# Shaping a minibinder for a DUF3572 protein

The target was a DUF3572 domain-containing protein from the Rhizobium/Agrobacterium group.

Target sequence: MPREPDYNRRNSADAEETAAAILGWLANEPDMLGRFLALSGLQPNQLRGAVNDPGFLSGMIDFLMGHEPTLLAFCEATGTKPETVAAAWRHYSGPVSGEF

Starting binder: QEESEFERIRNLLRMINILRILEYIRNLLKRFGGGNEIIIELLELILKLLAKLMEDFPDPHERREVKREFRELSKEVKKLQ

The two are predicted to dock like this:
């Protein structure tokens, strides 16, 4: 369970760092990027506004969480633990797990 | 006070991770250049997230160093629009 004062601030910073890493990884993985965009229903002109929308970031992380080979490929490439990705997912999703 | 070397180590790893993400951006710019609008938009998104992270750096000198590289890459991405 997150702590409200310092943990929430620290968890937000960790979550943003993780989200940036996922975006960088997806940008360098054309097949995965294409699958994410197709599943999300986003058009290219919507992408510019999406970074300010927590729903976009939660959906991106949910894409990784919902397909274990993709999640593991990201974790291996970046040195990120799956637990760290799950924590970021919770941060952007709030209380809803979004099991898909 | 910050309790432990764990917190200092964590901050160092955060700085290293941000620098690694900036290097990803530089490599993507080399690979794709200005020819891929989706990639450029993603790089702008990444840069916006990194800007938020850099406001939380505990050491002003470390923040200045990372900000310098961030500014250079941001200018390069902006030119490709």
């Amino acid at each position: 369970m997150p702590r409200e004062p310092d943990y929430n601030r620290r968890n937000s910073a960790d979550a943003e760092e993780t989200a940036a890493a996922i975006l960088g990884w997806l940008a360098n993985e054309p097949d995965m990027l294409g699958r994410f965009l197709a599943l999300s229903g986003l058009q290219p002109n919507q992408l510019r506004g999406a970074v300010n929308d927590p729903g976009f970031l939660s959906g991106m992380i949910d894409f990784l969480m919902g397909h274990e080979p993709t999640l593991l490929a990201f974790c291996e490439a970046t040195g990120t633990k799956p637990e760290t990705v799950a924590a970021a997912w919770r941060h952007y999703s709030g209380p809803v797990s979004g099991e898909f | 006070q910050e309790e432990s070397e764990f917190e200092r180590i964590r901050n160092l790893l955060r700085m290293i991770n941000i620098l690694r993400i900036l290097e990803y951006i530089r490599n993507l710019l080399k690979r794709f250049g200005g020819g891929n609008e989706i990639i450029i938009e993603l790089l702008e998104l990444i840069l916006k997230l990194l800007a938020k992270l850099m406001e939380d750096f505990p050491d002003p000198h470390e923040r200045r160093e990372v900000k310098r590289e961030f500014r250079e890459l941001s200018k390069e991405v902006k030119k490709l629009q």

Every structure and outcome I describe was computed, and none was measured.

## Along the binder's two helices

The first candidate was L42Q, in the binder's second helix. The starting design, our initial baseline, could not be placed reliably on the target, so Leu42 had no known partners. The way I see it, L42Q was a predicted loss for binding. The placement stayed uncertain, so contacts could not explain why.

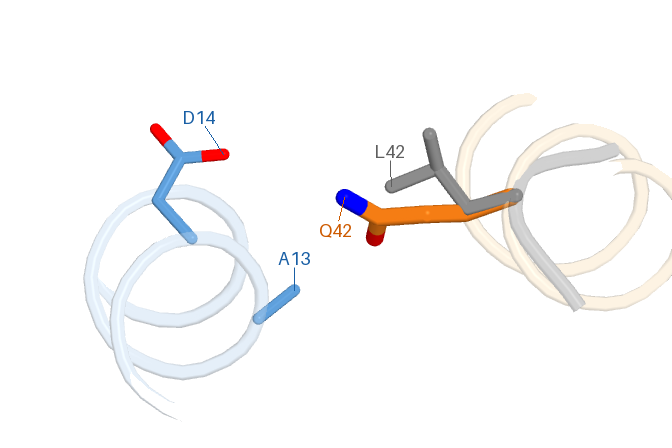
L42Q near target Ala13 and Asp14, with the old binder laid onto the new pose, the old side chain gray, the new one orange and target residues blue. These views use one predicted model apiece and draw its polar contacts as dashes; the description keeps to bonds found in a majority of the models.

Next came I21V, shortening a first-helix isoleucine whose partners were equally unknown. The sequence containing I21V was predicted to bind more loosely. Again, there was no trustworthy pose to interpret.

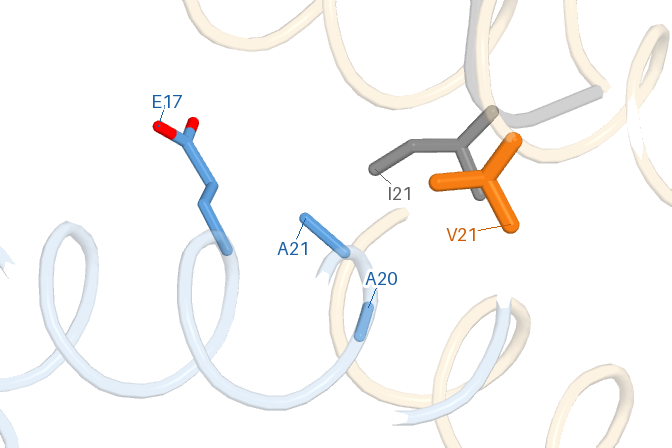
I21V with target Glu17, Ala20 and Ala21.

L28F put an aromatic ring farther along that helix, where Leu28 had no established contacts. As a variant of the baseline, it was a weaker binder in the prediction. Its position on the target also remained unresolved.

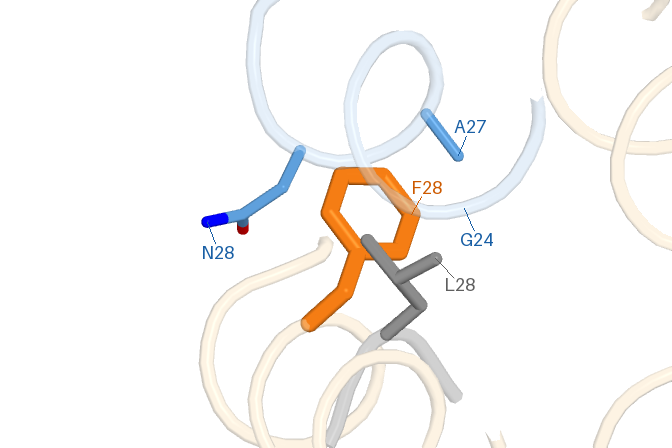
L28F with target Gly24, Ala27 and Asn28.

E41I replaced a second-helix glutamate, likewise without known partners, with a branched hydrocarbon. Here's my read on E41I: probably a large gain in predicted affinity. The binder now had a credible pose, with Ile41 against target Leu47, Arg48 and Val51. I infer that isoleucine could bury itself on this largely greasy patch, whereas a carboxylate would have paid to shed its water. This candidate became the baseline.

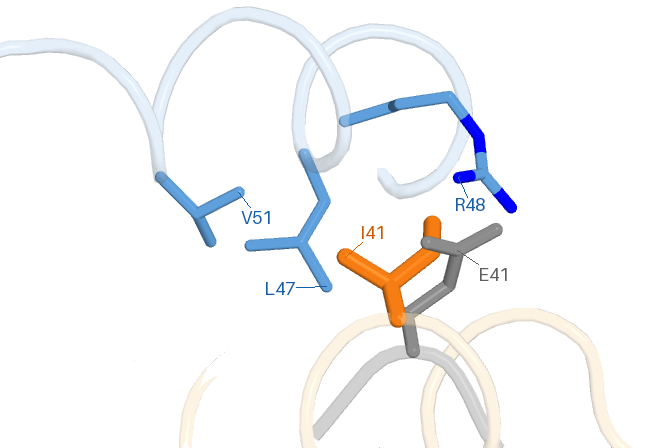
E41I with target Leu47, Arg48 and Val51.

One turn along, L45M changed a leucine that rested against target Leu23, Val51 and Phe56. The L45M variant, modelled in complex with the target, was seemingly a much weaker binder. Methionine kept Val51 and Phe56 and reached Leu47 and Ala50, but left Leu23. Binder Ile39 and Leu42 gained target Ala27, while Ile41 lost Val51, Leu49 lost Leu57, and Tyr24 lost a backbone hydrogen bond to Asn28. The longer, more flexible chain probably disturbed a fit that depended on leucine's shape.

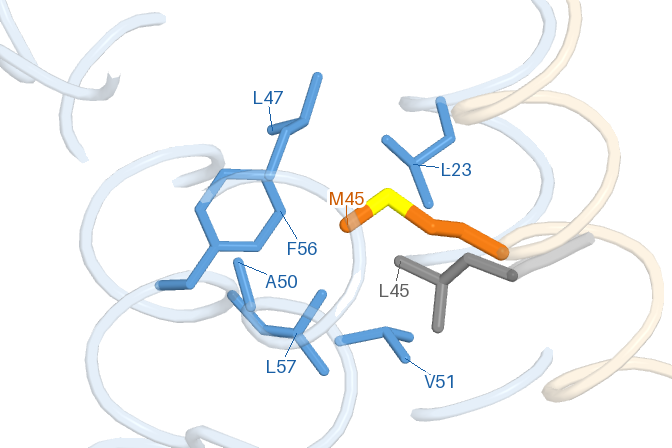
L45M with target Leu23, Leu47, Ala50, Val51, Phe56 and Leu57.

## The polar rim and the Leu23 patch

R20I removed a first-helix arginine that leaned on target Thr78 and hydrogen-bonded to its backbone. The way I see it, this was a non-event for predicted binding, and the baseline stood. Isoleucine only grazed Thr78, which suggests the hydrogen bond was worth little. Exposed bonds often are, because water competes for both partners.

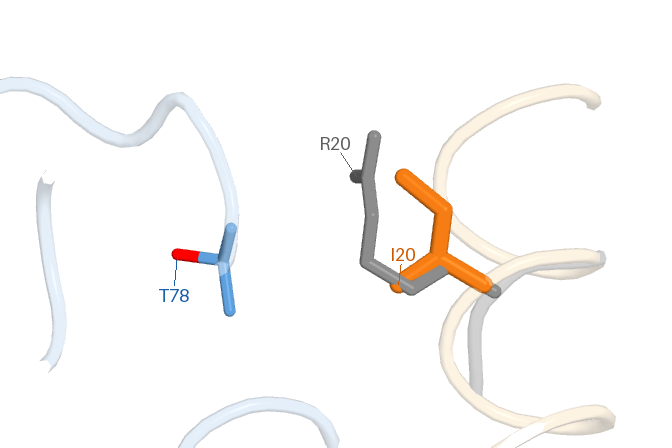
R20I with target Thr78.

I46W enlarged a second-helix residue that touched target Leu23. The sequence containing I46W was predicted to bind far more loosely. Tryptophan contacted target Ala20, Leu23 and Gly24, and hydrogen-bonded to the Ala20 backbone. Binder Leu42 also reached Leu23, but Tyr24 lost its backbone bond to target Asn28. I suspect the bulky ring wedged the helices out of their preferred arrangement, despite the added contacts.

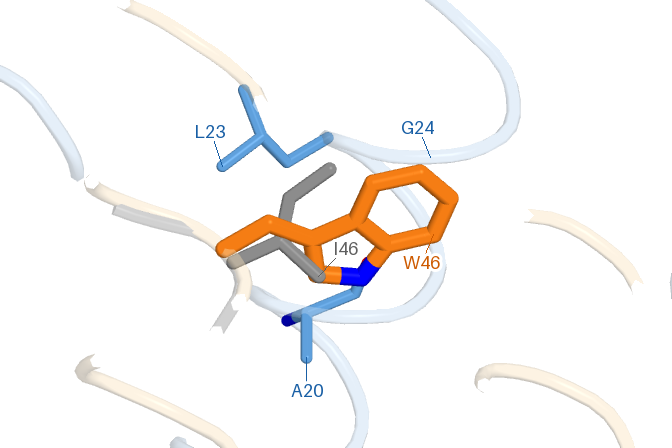
I46W with target Ala20, Leu23 and Gly24.

K52Y replaced a second-helix lysine that lay against target Glu16 and formed a salt bridge with it. As a variant of the baseline, it was about equally effective as a predicted binder, and was not kept. Tyrosine still touched Glu16, but the charge pair went, as did binder Arg31's hydrogen bond to target Asn28. Apparently neither was essential.

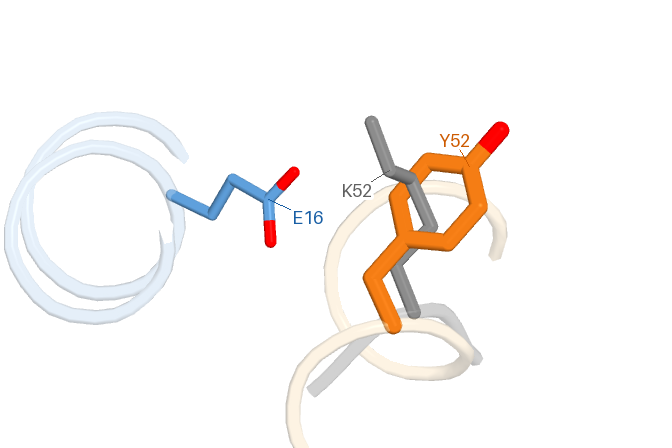
K52Y with target Glu16.

R14L changed a first-helix arginine that touched target Ala13 and made salt bridges with Asp14 and Glu17. Here's my read on R14L: probably a loss in computed affinity. Leucine merely brushed Glu17. This acidic stretch seemed to want a long, positive side chain, so these salt bridges probably mattered more than the one at binder position 52.

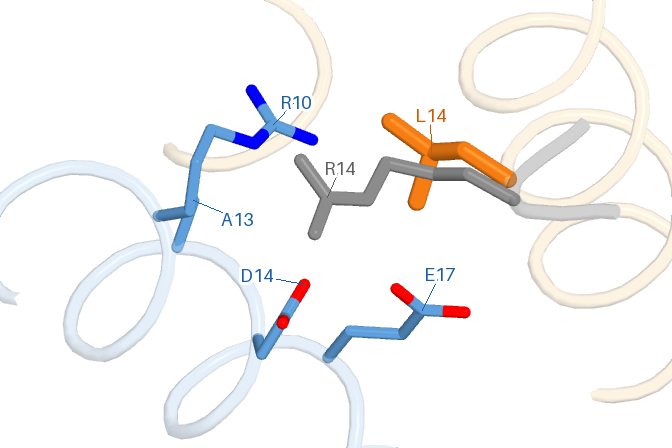
R14L with target Arg10, Ala13, Asp14 and Glu17.

## Around target Asn28, Leu23 and Glu16

L28V shortened binder Leu28, which in this baseline sat against target Ala27 and Asn28. The L28V variant, modelled with the target, seemed no different as a binder and was set aside. Valine retained both partners, although binder Tyr24 lost target Trp25 and Arg31 lost its hydrogen bond to Asn28. Leucine's extra reach was apparently unnecessary.

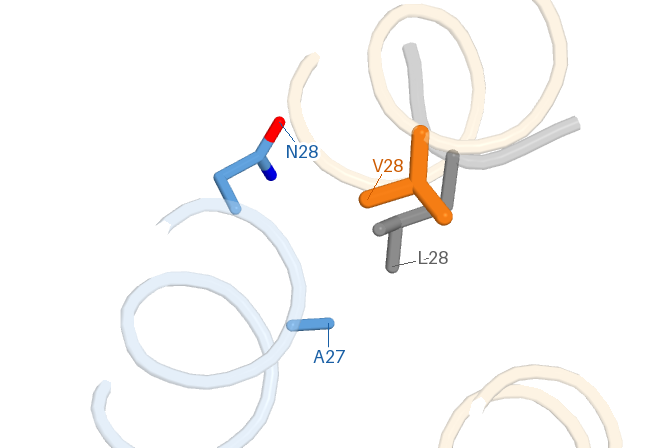
L28V with target Ala27 and Asn28.

I46R put a positive charge where binder Ile46 met target Leu23. The way I see it, I46R was a large predicted loss for binding. The binder no longer settled into a dependable pose. Arginine was presumably both too long and too polar for this snug, hydrophobic spot.

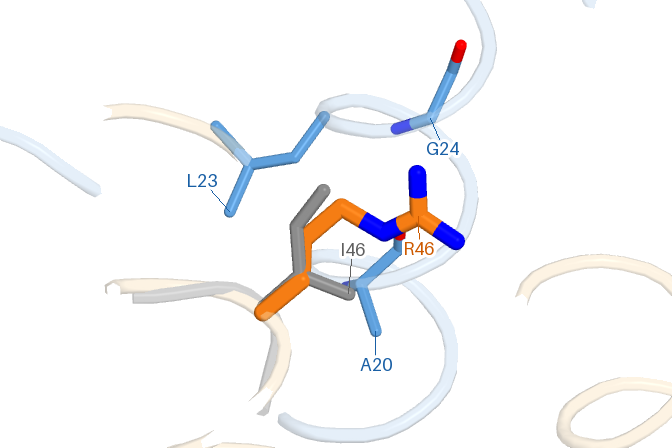
I46R with target Ala20, Leu23 and Gly24.

N27Y replaced a first-helix asparagine that only skimmed target Asn28. The sequence containing N27Y was predicted to bind with much the same tightness, so the baseline stayed. Tyrosine also made only glancing contact. Binder Tyr24 gained packing and a hydrogen bond with target Asn28 but lost Trp25; Ile39 gained Ala27, while Ile21 lost Ala20 and Ala21. Those shifts may have cancelled out, with position 27 itself contributing little.

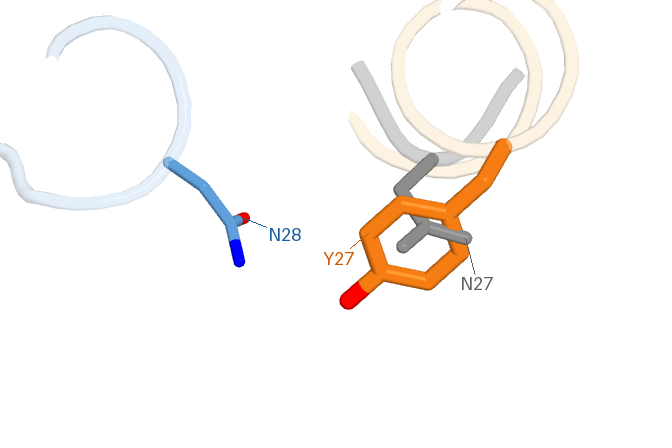
N27Y with target Asn28.

K52R exchanged the binder lysine paired with target Glu16 for another positive residue. As a variant of the baseline, it was a comparable binder in the model, and lysine stayed. Arginine preserved the salt bridge without the close packing. Since tyrosine had also been tolerated, I read this as a permissive edge position.

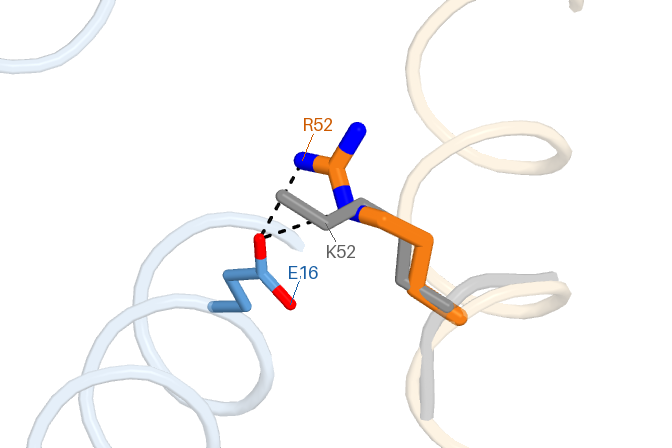
K52R with target Glu16.

## The hydrophobic face of the second helix

L42G removed the binder side chain that rested on target Leu33. Here's my read on L42G: probably a large loss in predicted affinity. No reliable pose remained. Glycine offers no side chain to bury and tends to loosen helices, and either effect could have been responsible. The earlier glutamine result also fitted a need for a hydrophobic residue here.

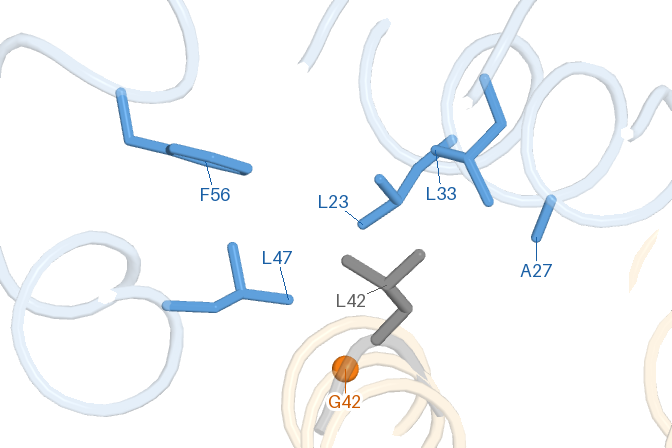
L42G laid onto the earlier design's pose, with target Leu23, Ala27, Leu33, Leu47 and Phe56.

I46L moved the branch point of the binder side chain touching target Leu23. The I46L variant, modelled in the complex, seemed about as good a binder as the baseline and was not adopted. Leucine contacted target Ala20, Leu23 and Gly24, while binder Arg14 and Leu53 lost Ala13, and Leu49 lost Ala19. Tryptophan had touched the same residues as this leucine, so I infer that moderate size and hydrophobicity mattered more than the number of neighbours.

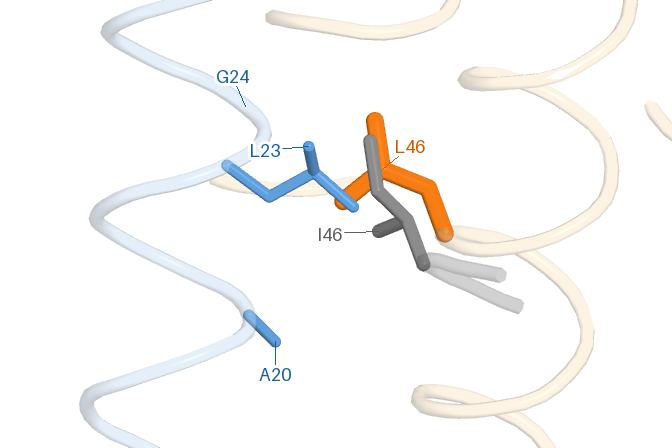
I46L with target Ala20, Leu23 and Gly24.

## The first helix beside target Ala27 and Asn28

L28Y placed a phenol ring where binder Leu28 met target Ala27 and Asn28. The way I see it, L28Y was a loss for predicted binding. Tyrosine found no lasting partner. Binder Ile39 and Leu42 gained target Ala27, and Tyr24 traded Trp25 for packing against Asn28, while Arg31 lost its hydrogen bond there. As with phenylalanine earlier, the ring may simply have been too large.

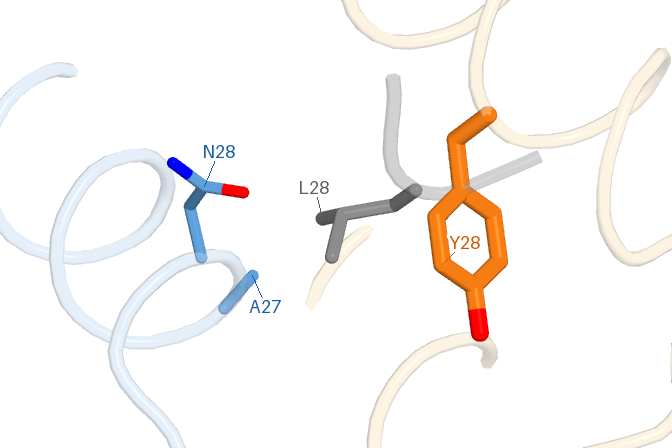
L28Y with target Ala27 and Asn28.

L28A cut that same leucine, with its contacts to target Ala27 and Asn28, down to a methyl group. The sequence containing L28A was predicted to bind more tightly, and it became the baseline, carrying E41I along. Ala28 touched target Ala27 and made a backbone hydrogen bond with Asn28. Binder Phe32 gained target Pro30, Tyr24 gained packing with Asn28, and Ile39 gained Ala27, though Arg31 gave up its earlier bond to Asn28.

My inference is that alanine, which also favors helices, let the two proteins approach more closely. That would fit the series: aromatic rings hurt, valine matched leucine, and the smallest residue tried did best.

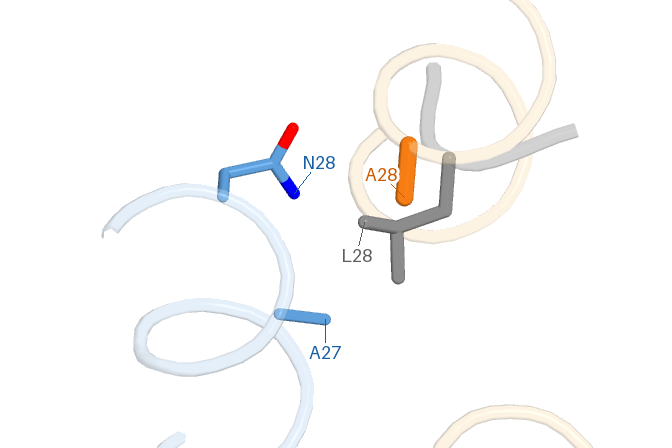
L28A with target Ala27 and Asn28.

Y24A removed a binder ring that lay across target Gly24, Trp25, Asn28 and Thr78, from a residue that also had a backbone hydrogen bond with Asn28. As a variant of the baseline, Y24A was an equally effective binder in the prediction, and was not kept. Alanine retained Gly24 and the backbone bond, and binder Glu7 gained a salt bridge with target Arg10. Either the ring added little or the new charge pair compensated; the contacts could not tell me which.

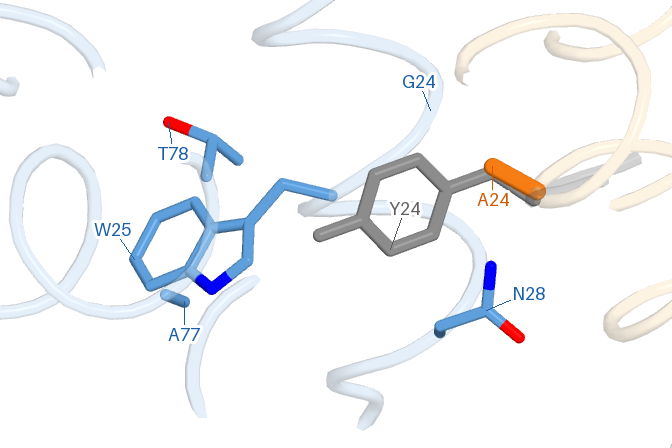
Y24A with target Gly24, Trp25, Asn28, Ala77 and Thr78.

## What this target wants from a binder

The best design combined E41I and L28A. It had a confidently modelled interface and was predicted to bind far better than the starting design.

Final binder: QEESEFERIRNLLRMINILRILEYIRNALKRFGGGNEIIIILLELILKLLAKLMEDFPDPHERREVKREFRELSKEVKKLQ

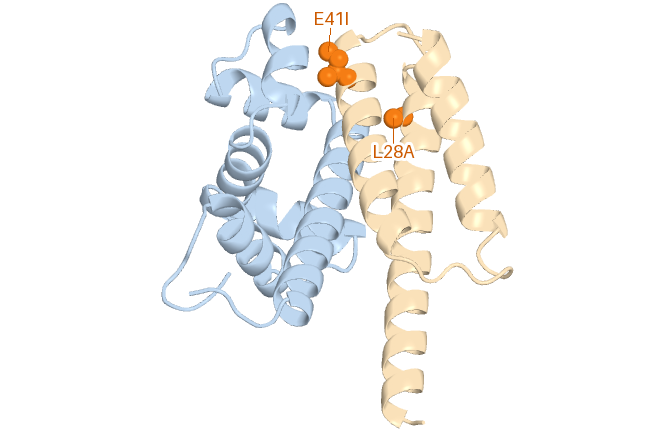
The whole final complex, with the target pale blue, the binder pale orange and the side chains that differ from the start as orange spheres.

Above all, the predictions favored a well-fitted hydrophobic face on the binder's second helix. They preferred isoleucine at 41 against target Leu47, Arg48 and Val51, leucine at 42 against Leu33, and leucine at 45 against Leu23, Val51 and Phe56. Position 46, beside target Leu23, accepted isoleucine or leucine. Binder Ile38, Ile39 and Leu49 extended this face, and Glu37 and Glu44 paired with target Arg48, but none of these was varied.

On the binder's first helix, the predictions favored alanine at 28, close to target Ala27 and Asn28, and arginine at 14, facing Asp14 and Glu17. Isoleucine at 21, over target Ala20 and Ala21, was preferred to valine, though that comparison lacked a reliable pose. Binder positions 20, 24, 27 and 52 tolerated the replacements tried.

The predictions argued against glutamate at 41, glutamine or glycine at 42, methionine at 45, tryptophan or arginine at 46, leucine at 14 and aromatic rings at 28. They favored side chains sized to the available space, with greasy ones on the hydrophobic face and a positive charge beside target Asp14 and Glu17.